# Fitting a Nanobody to a DUF86 Protein

A tyrosine sits on one helix of the target, a bacterial DUF86 domain-containing protein, offering a binder both a ring to lean on and a hydroxyl to bond with. Around it lie hydrophobic side chains and several acidic ones.

Target sequence: MSPEVVKKKLESITNYLNDLLPYKKITFDEFMQKHYEIERILELLVTTASDIVFHMISDKGEPSPASYKAAFLRAGELKIISKKLSESLALSAGLRNILVHEYEELDYKIVHKSIPSAIKDFTAFIKKLS

Starting nanobody (VHH): QLQLVESGGGLVQAGGSLRLSCTASGSTREMGWFRQGPGKEREFVAVITVARGTKYYVDSVKGRFTISRDNAKNTLYLQMNSLKSEDTAVYYCAARALSIPRGPYYWGKGTRVTVSS

Co-folded model of the target and the binder:
Amino acid sequence: MSPEVVKKKLESITNYLNDLLPYKKITFDEFMQKHYEIERILELLVTTASDIVFHMISDKGEPSPASYKAAFLRAGELKIISKKLSESLALSAGLRNILVHEYEELDYKIVHKSIPSAIKDFTAFIKKLS
Amino acid sequence: QLQLVESGGGLVQAGGSLRLSCTASGSTREMGWFRQGPGKEREFVAVITVARGTKYYVDSVKGRFTISRDNAKNTLYLQMNSLKSEDTAVYYCAARALSIPRGPYYWGKGTRVTVSS
């Protein structure tokens, strides 16, 4: 992955955050009307951030992690991001797995509650890597 | 293509009851009811998940409406009790197909519920 591609992916995360920001204080009832759109934004945030992290781990000559969760934790170990941020993003990878796996049921209350922490964590991610 | 067919709408006196039904043509991961009152935007009413049967309700209908599903018939129900004039709306069945994990809602054509005073 070239540096230009990494920069473009960071810009995409910024755009996804801007799309998510209006929902920071959304009520659960309003969330149930828009949850499809919000689910897509959350999935794109995790997927795009994990792509960057996989690349940076590879650039350090390290073995490819087996999962998005392992990738975020390894990024903390390698000091690509802070340990605290890596642990929070590893939890977000768990949410992404639920969002994309066809056999797993969404817990809409958990997805709704994740919005403020997703905004915080991906904002910190951009700041660290930009 | 997931198809949804609603039935059970009609005219009812305030305080009365109606039961809506919706049959899906294929497997779903969740089904629900949304409604659009005169001059209003479509709003969430109730959703039930297929795997765990978890139920979600908008606050204004809690204690009055019950969502349920018959897995064998692939049919969704909404039991509406203690109806109020503000419950007047077109009620839409909605579902997410099992085959598309984050797919959009598929929508029925709607069934009209009118609550008279």
């Amino acid at each position: 992955m070239s540096p230009e591609v990494v920069k473009k992916k960071l810009e995409s995360i910024t755009n996804y955050l801007n799309d998510l920001l209006p929902y920071k204080k959304i009520t659960f009832d309003e969330f149930m009307q828009k949850h499809y759109e919000i689910e897509r934004i959350l999935e794109l945030l995790v997927t795009t951030a994990s792509d960057i992290v996989f690349h940076m781990i590879s650039d350090k000559g390290e073995p490819s992690p087996a999962s998005y969760k392992a990738a975020f934790l390894r990024a903390g170990e390698l000091k690509i991001i802070s340990k605290k941020l890596s642990e929070s993003l590893a939890l977000s990878a768990g949410l992404r797995n639920i969002l994309v796996h066809e056999y797993e049921e969404l817990d809409y209350k958990i997805v709704h509650k994740s919005i403020p922490s997703a905004i915080k964590d991906f904002t910190a991610f951009i700041k660290k890597l930009s | 293509q997931l198809q949804l067919v609603e039935s059970g709408g009609g005219l009812v006196q305030a305080g009365g009851s109606l039961r809506l039904s919706c049959t899906a043509s294929g497997s779903t991961r969740e089904m629900g009811w949304f409604r659009q009152g005169p001059g209003k935007e479509r709003e969430f009413v109730a959703v039930i998940t297929v795997a765990r049967g978890t139920k979600y309700y908008v606050d204004s209908v809690k204690g009055r409406f019950t969502i349920s599903r018959d897995n064998a018939k692939n049919t969704l129900y909404l039991q509406m009790n203690s109806l109020k004039s503000e419950d007047t709306a077109v009620y839409y069945c909605a579902a997410r197909a099992l085959s598309i994990p984050r797919g959009p809602y598929y929508w029925g054509k709607g069934t009209r519920v009118t609550v008279s005073s």

All structures and binding outcomes here are computed predictions, not measurements. Numbering runs sequentially along each chain, without an antibody scheme. Every mutation is made in the binder, starting from the best design so far, called the incumbent.

## 1. Tyr56→Val

Do the Tyr56→Val mutant and the starting design bind about equally? No, predicted binding is far worse. Binder Tyr56 rests against target Phe28, Met32 and Tyr108, all on helices, and hydrogen-bonds to the backbone of that last residue. Valine probably lacks the reach to replace it, and no reliable bound arrangement emerges.

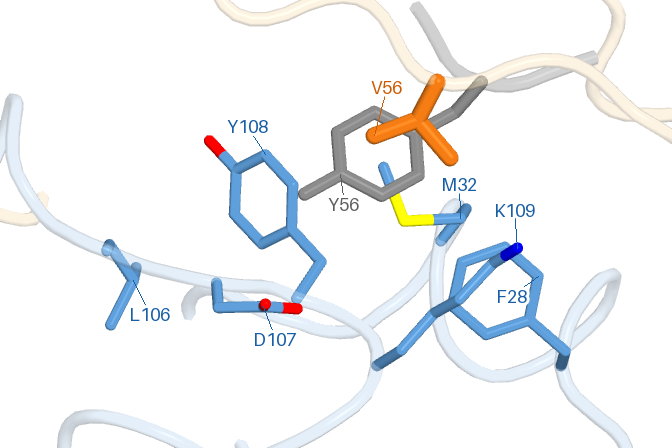
Tyr56→Val near target Phe28, Met32 and Tyr108, with the old side chain gray, the new one orange and target residues blue. Here and below, any dashes link polar atoms that lie close in one sampled model; some don't hold up in repeat predictions, and the text doesn't count them.

## 2. Arg29→Tyr and Arg52→Phe

Does Arg29→Tyr with Arg52→Phe tighten binding? No, it is predicted to be much weaker. Binder Arg29 hydrogen-bonds to the backbone of target Glu102, while binder Arg52 touches Glu105 in a target loop and bonds to it through its own backbone. The mutant cannot be placed with confidence. Losing positive charge beside these glutamates may hurt, but neither mutation can be singled out.

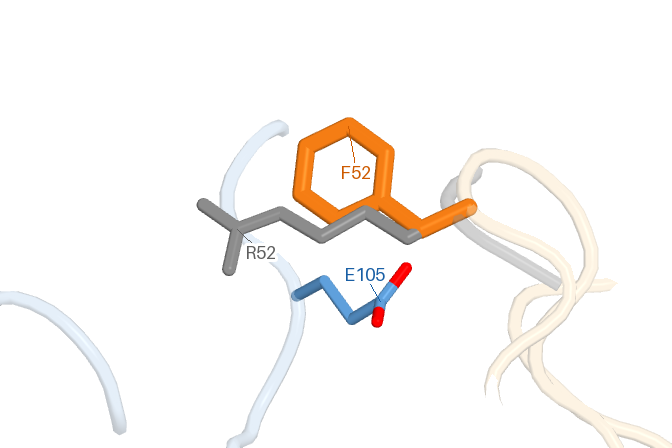
Arg52→Phe beside target Glu105, with the mutant laid onto the incumbent's pose.

## 3. Thr49→Val and Arg102→Asn

Is it true that Thr49→Val with Arg102→Asn weakens binding? No, modelled binding is roughly equal, and the starting design stays. Binder position 49 trades a hydrogen bond to target Glu105 for contact with target Tyr108. Binder Asn102 replaces a salt bridge to target Glu43 with a hydrogen bond, keeps touching target Leu99 and adds neighboring Val100. Gains and losses may cancel.

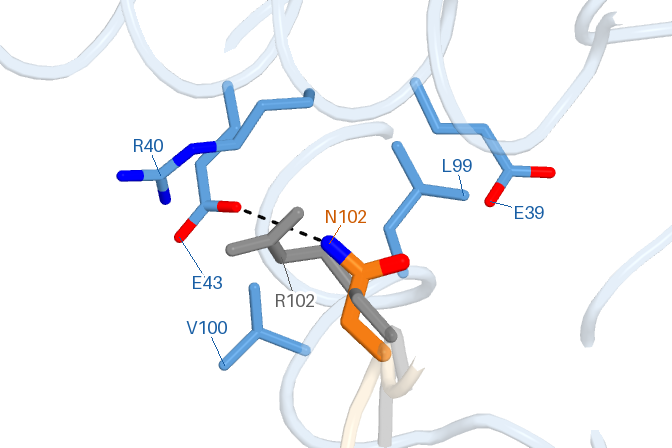
Arg102→Asn among target Glu39, Glu43, Leu99 and Val100.

## 4. Tyr56→Asn

Is Tyr56→Asn an upgrade or a downgrade? A large predicted downgrade, with no convincing complex. Asparagine can donate a hydrogen bond, but it is probably too short to reach the backbone of target Tyr108, and it has no ring to cover target Phe28 and Met32.

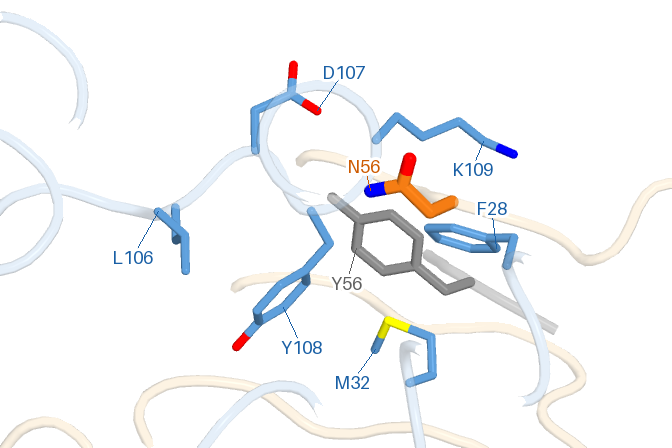
Tyr56→Asn facing target Phe28, Met32 and Tyr108.

## 5. Tyr56→Leu

Does Tyr56→Leu leave binding about the same? No, computed binding is far worse, and the binder's placement becomes uncertain. Leucine offers hydrophobic bulk for target Phe28 and Met32, yet is neither flat nor able to bond to the backbone of target Tyr108. Hydrophobicity alone appears insufficient.

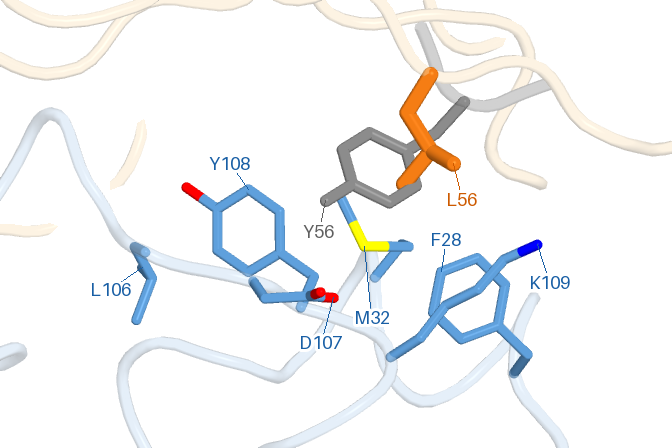
Tyr56→Leu beside target Phe28, Met32 and Tyr108.

## 6. Glu30→Ile and Val47→Tyr

Does the mutant with Glu30→Ile and Val47→Tyr bind more tightly? No, it is expected to bind far more weakly. Binder Glu30 touches and hydrogen-bonds to target Tyr108, and binder Val47 lies against target Met32. The mutant finds no dependable fit. A tyrosine may crowd the space that valine fills, although the pairing leaves the cause open.

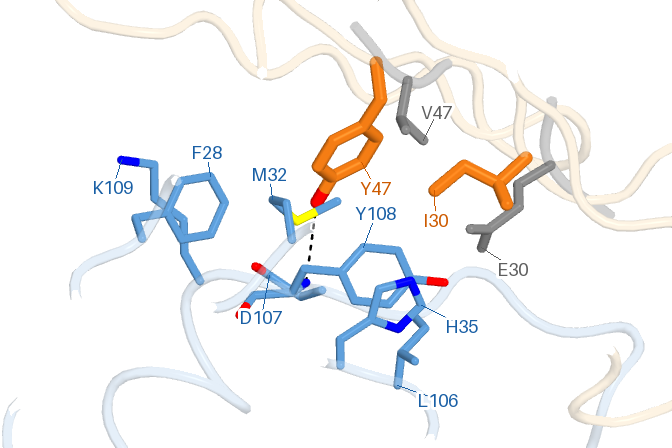
Val47→Tyr and Glu30→Ile near target Met32, His35 and Tyr108.

## 7. Arg29→Ile

Is it true that Arg29→Ile loosens binding? No, predicted binding is far tighter, and this mutant becomes the incumbent. The hydrogen bond to the backbone of target Glu102 disappears, and the isoleucine has no lasting partner. Elsewhere, binder Phe44 meets target Asp29 and binder Arg102 bonds to the backbone of target His101, while binder Arg96 leaves target His35. Local contacts do not explain the gain; the interface may simply settle better.

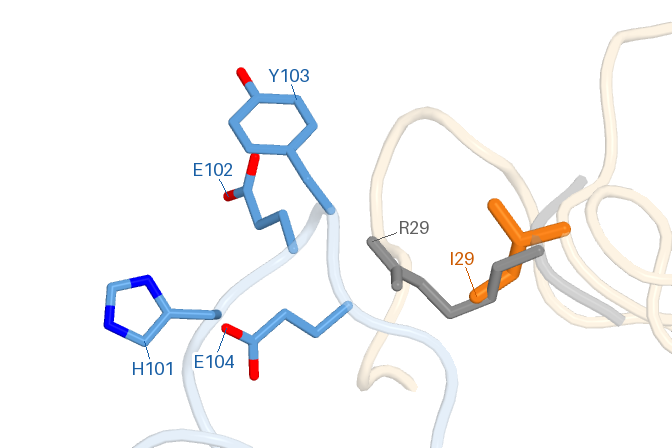
Arg29→Ile alongside target His101, Glu102, Tyr103 and Glu104.

## 8. Tyr56→Asp

Is Tyr56→Asp a step up or down? A long step down in modelled binding, leaving no trustworthy arrangement. In the new incumbent, binder Tyr56 still touches target Phe28 and Tyr108 and keeps its hydrogen bond. Aspartate puts a short, charged group beside those rings, where shedding water is probably costly.

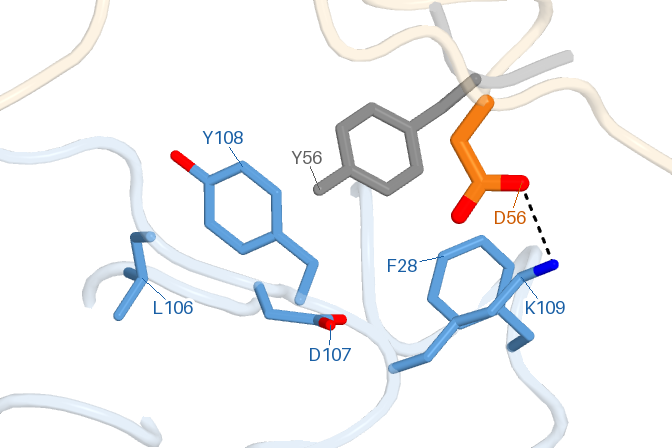
Tyr56→Asp near target Phe28, Tyr108 and Lys109.

## 9. Pro104→Ser

Does the Pro104→Ser mutant match the incumbent? No, its predicted binding is worse. Both side chains touch Tyr36 on a target helix, but other contacts vanish, including hydrogen bonds from binder Thr54 to target Glu105 and from binder Arg102 to the backbone of target Ile98. Proline's rigidity may hold the binder's third antigen-binding loop, CDR3, in shape.

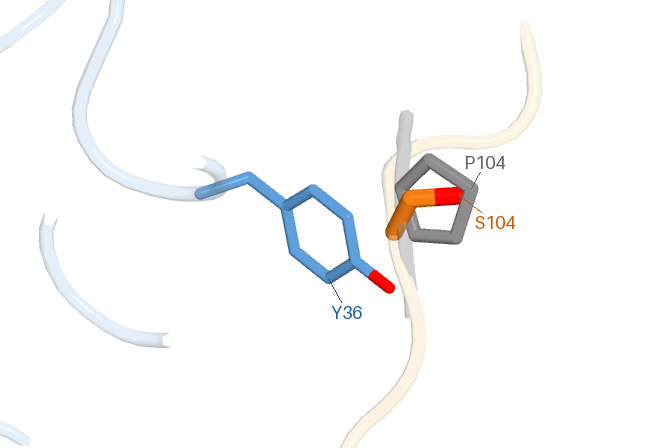
Pro104→Ser next to target Tyr36.

## 10. Arg52→Tyr and Arg102→Asn

Do Arg52→Tyr and Arg102→Asn together strengthen binding? No, computed binding is much weaker. In the incumbent, binder Arg52 meets target Glu105, while binder Arg102 bonds to the target backbone at Ile98, Leu99, His101 and Glu104. Asparagine is unlikely to span that network, and two positive charges are lost. No clear complex forms, and either mutation could be responsible.

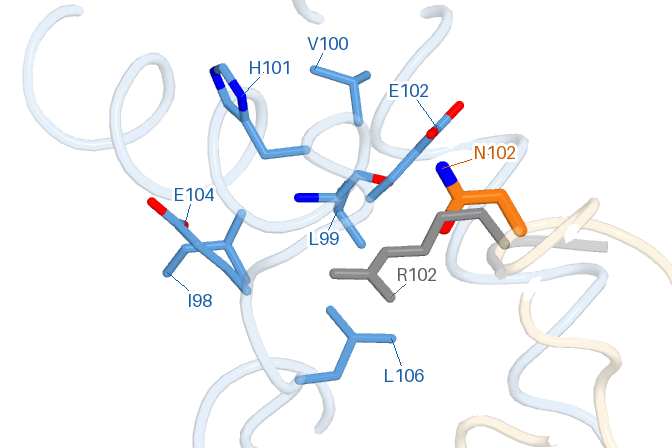
Arg102→Asn laid onto the incumbent's pose, near target Ile98, Leu99, His101 and Glu104.

## 11. Arg52→Tyr

Is it true that Arg52→Tyr alone weakens binding? Yes, predicted binding falls sharply, again without a credible placement. This mutation is thus enough to produce a loss like the previous one. Both aromatic replacements tried here remove a flexible, positive side chain, which probably suits target Glu105 better than a neutral ring does.

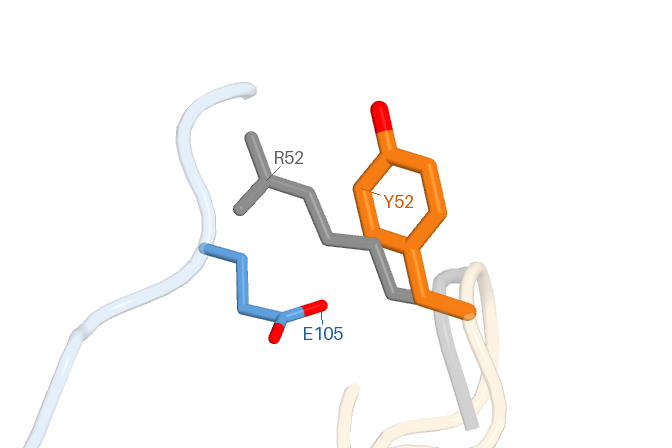
Arg52→Tyr beside target Glu105, overlaid on the incumbent's pose.

## 12. Thr49→Val

Is Thr49→Val by itself an upgrade or a downgrade? A steep downgrade in the prediction. Valine has no hydroxyl for target Glu105 and only grazes target Tyr108. Binder Arg52 and Thr54 also lose their hydrogen bonds to that glutamate, and new packing elsewhere apparently cannot compensate. The same mutation is tolerated in mutant 3, alongside binder Arg29 and Asn102, so context seems to matter.

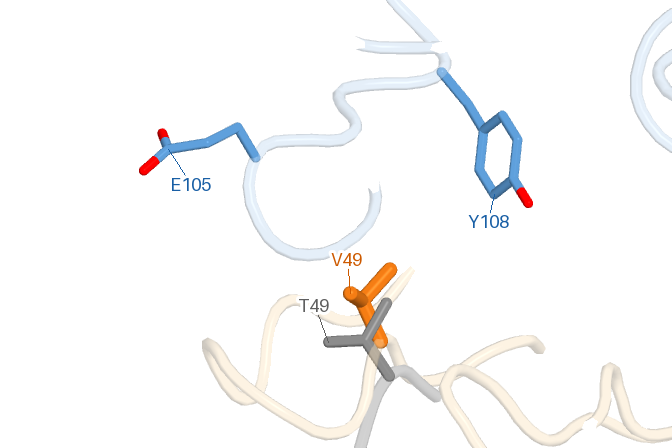
Thr49→Val with target Glu105 and Tyr108.

## 13. Glu30→Leu

Do the Glu30→Leu mutant and the incumbent bind about equally? No, the mutant is predicted to bind better and takes over. Leucine gives up the hydrogen bond to target Tyr108 but still rests against it. Binder Arg52 gains a salt bridge to target Glu105 as binder Thr49 lets go, and binder Ile29 and Phe34 reach target Glu104 and Met32, respectively.

A nonpolar partner may suit the tyrosine while removing negative charge from an acidic neighborhood. That casts suspicion on Val47→Tyr in mutant 6, though isoleucine need not behave like leucine.

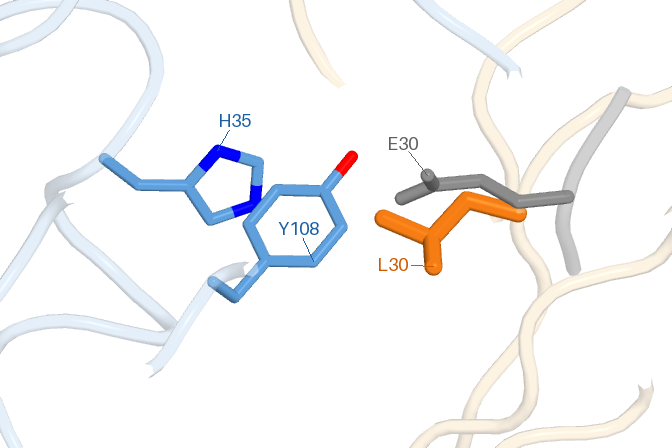
Glu30→Leu near target His35 and Tyr108.

## 14. Pro104→Arg and Tyr105→Asp

Does Pro104→Arg with Tyr105→Asp give tighter binding? No, modelled binding is far weaker, with no settled fit. Binder Pro104 touches target Tyr36, while binder Tyr105 lies against target His35 and hydrogen-bonds to both it and the backbone of target Met32. Two charged replacements probably sacrifice loop stiffness and ring packing together.

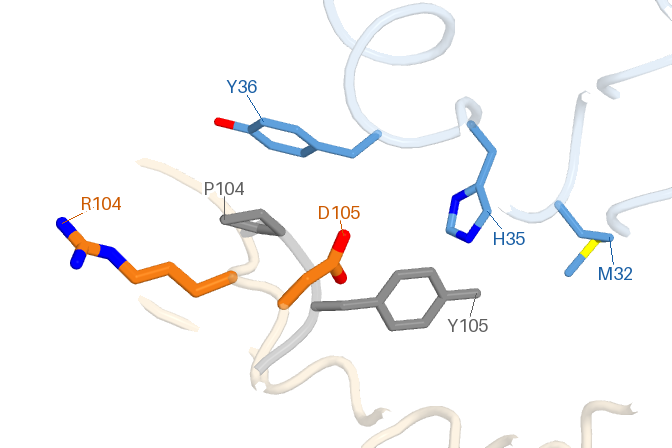
Tyr105→Asp and Pro104→Arg laid onto the incumbent's pose, by target Met32, His35 and Tyr36.

## 15. Pro104→Arg and Tyr105→Asn

Is it true that Pro104→Arg with Tyr105→Asn binds less tightly than the incumbent? Yes, far less in the prediction, and its position on the target is unresolved. Neutral asparagine does not rescue the pair, so aspartate's charge is unlikely to be the whole problem. Both mutants remove the rings facing target His35 and Tyr36.

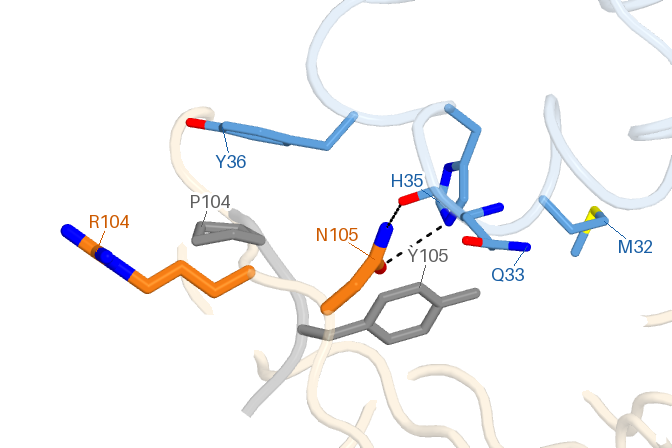
Tyr105→Asn and Pro104→Arg near target Met32, Gln33, His35 and Tyr36.

## 16. Ala97→Pro and Ile100→Asp

Is Ala97→Pro with Ile100→Asp an upgrade or a downgrade? A predicted upgrade, and both mutations join the incumbent. Neither position holds a steady contact with the target, before or after, but binder Arg102 now leans on target Tyr103. Proline may stiffen CDR3 and aspartate may suit a spot facing water, though the contacts establish neither idea and the credit cannot be divided.

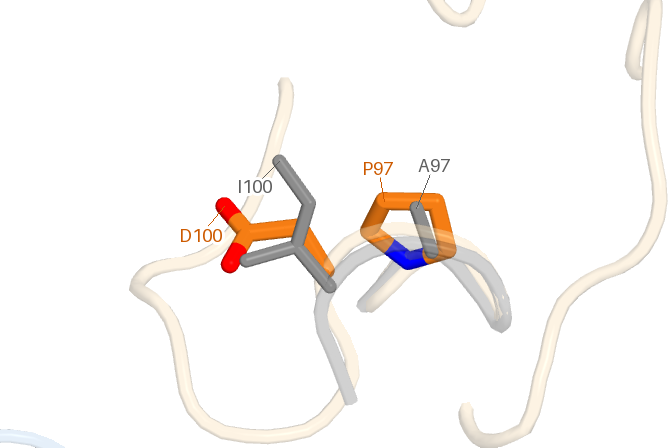
Ala97→Pro and Ile100→Asp, with no target residue close enough to draw.

## 17. Tyr105→Thr

Does Tyr105→Thr leave binding roughly unchanged? No, computed binding is far worse, and no reliable complex remains. Binder Tyr105 both touches and hydrogen-bonds to target His35. Threonine keeps a hydroxyl but holds it close to the backbone, suggesting that the ring's reach and surface matter even with binder Pro104 intact.

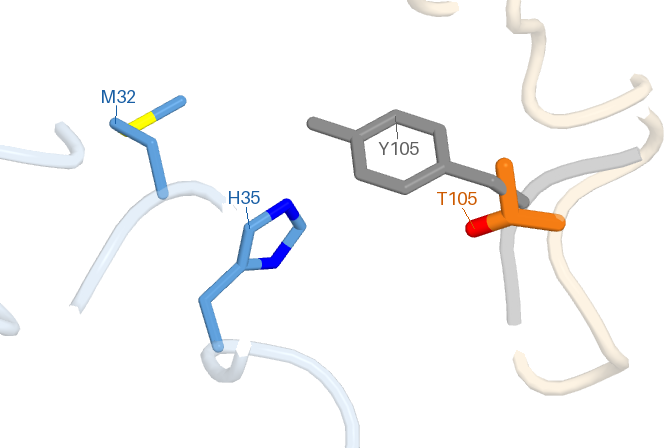
Tyr105→Thr overlaid on the incumbent's pose, beside target Met32 and His35.

## 18. Tyr56→Glu and Arg102→Leu

Does the mutant with Tyr56→Glu and Arg102→Leu bind more tightly? No, it is predicted to bind much more weakly and cannot be confidently placed. Glutamate removes the ring lying against target Phe28, Tyr108 and Lys109, and leucine cannot keep the salt bridge to target Glu43. Earlier mutants suggest that losing binder Tyr56 could suffice, so leucine's share is unknown.

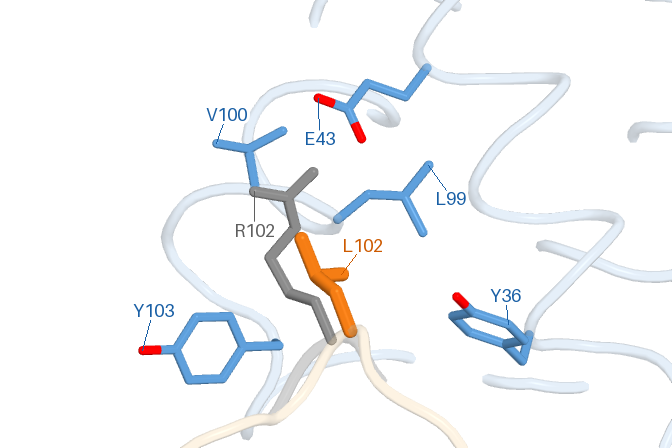
Arg102→Leu laid onto the incumbent's pose, near target Glu43, Val100 and Tyr103.

## What the target wants

The best design carries Arg29→Ile, Glu30→Leu, Ala97→Pro and Ile100→Asp. It is predicted to bind far better than the start, through a confidently modelled interface.

Final sequence: QLQLVESGGGLVQAGGSLRLSCTASGSTILMGWFRQGPGKEREFVAVITVARGTKYYVDSVKGRFTISRDNAKNTLYLQMNSLKSEDTAVYYCAARPLSDPRGPYYWGKGTRVTVSS

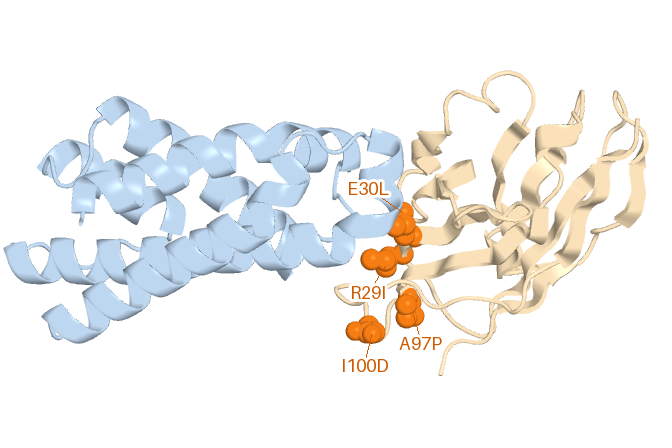
The whole final complex, with the target pale blue, the binder pale orange and side chains that differ from the start as orange spheres.

The predictions favor two binder tyrosines that combine packing with hydrogen bonding: Tyr56 against target Phe28, Tyr108 and Lys109, and Tyr105 against target His35. Binder Arg52, Arg96 and Arg102 pair with target Glu105, Glu39 and Glu43, respectively. The case for arginine is clearest at position 52, since 96 is untested and 102 is never changed alone.

They also favor aliphatic side chains at binder positions 29 and 30, beside the target's acidic loop and Tyr108. Binder Phe34, Phe44 and Val47 cover target Met32. In the binder's CDR3, the preference is for Pro104 against target Tyr36, with Pro97 and Asp100 taken as a pair.

The changes to avoid, by these predictions, are nonaromatic replacements for either binder tyrosine, an aromatic ring at position 52 and loss of the proline at 104. Binder Thr49 is also safest kept, because the cost of removing its hydroxyl appears to depend on the rest of the design.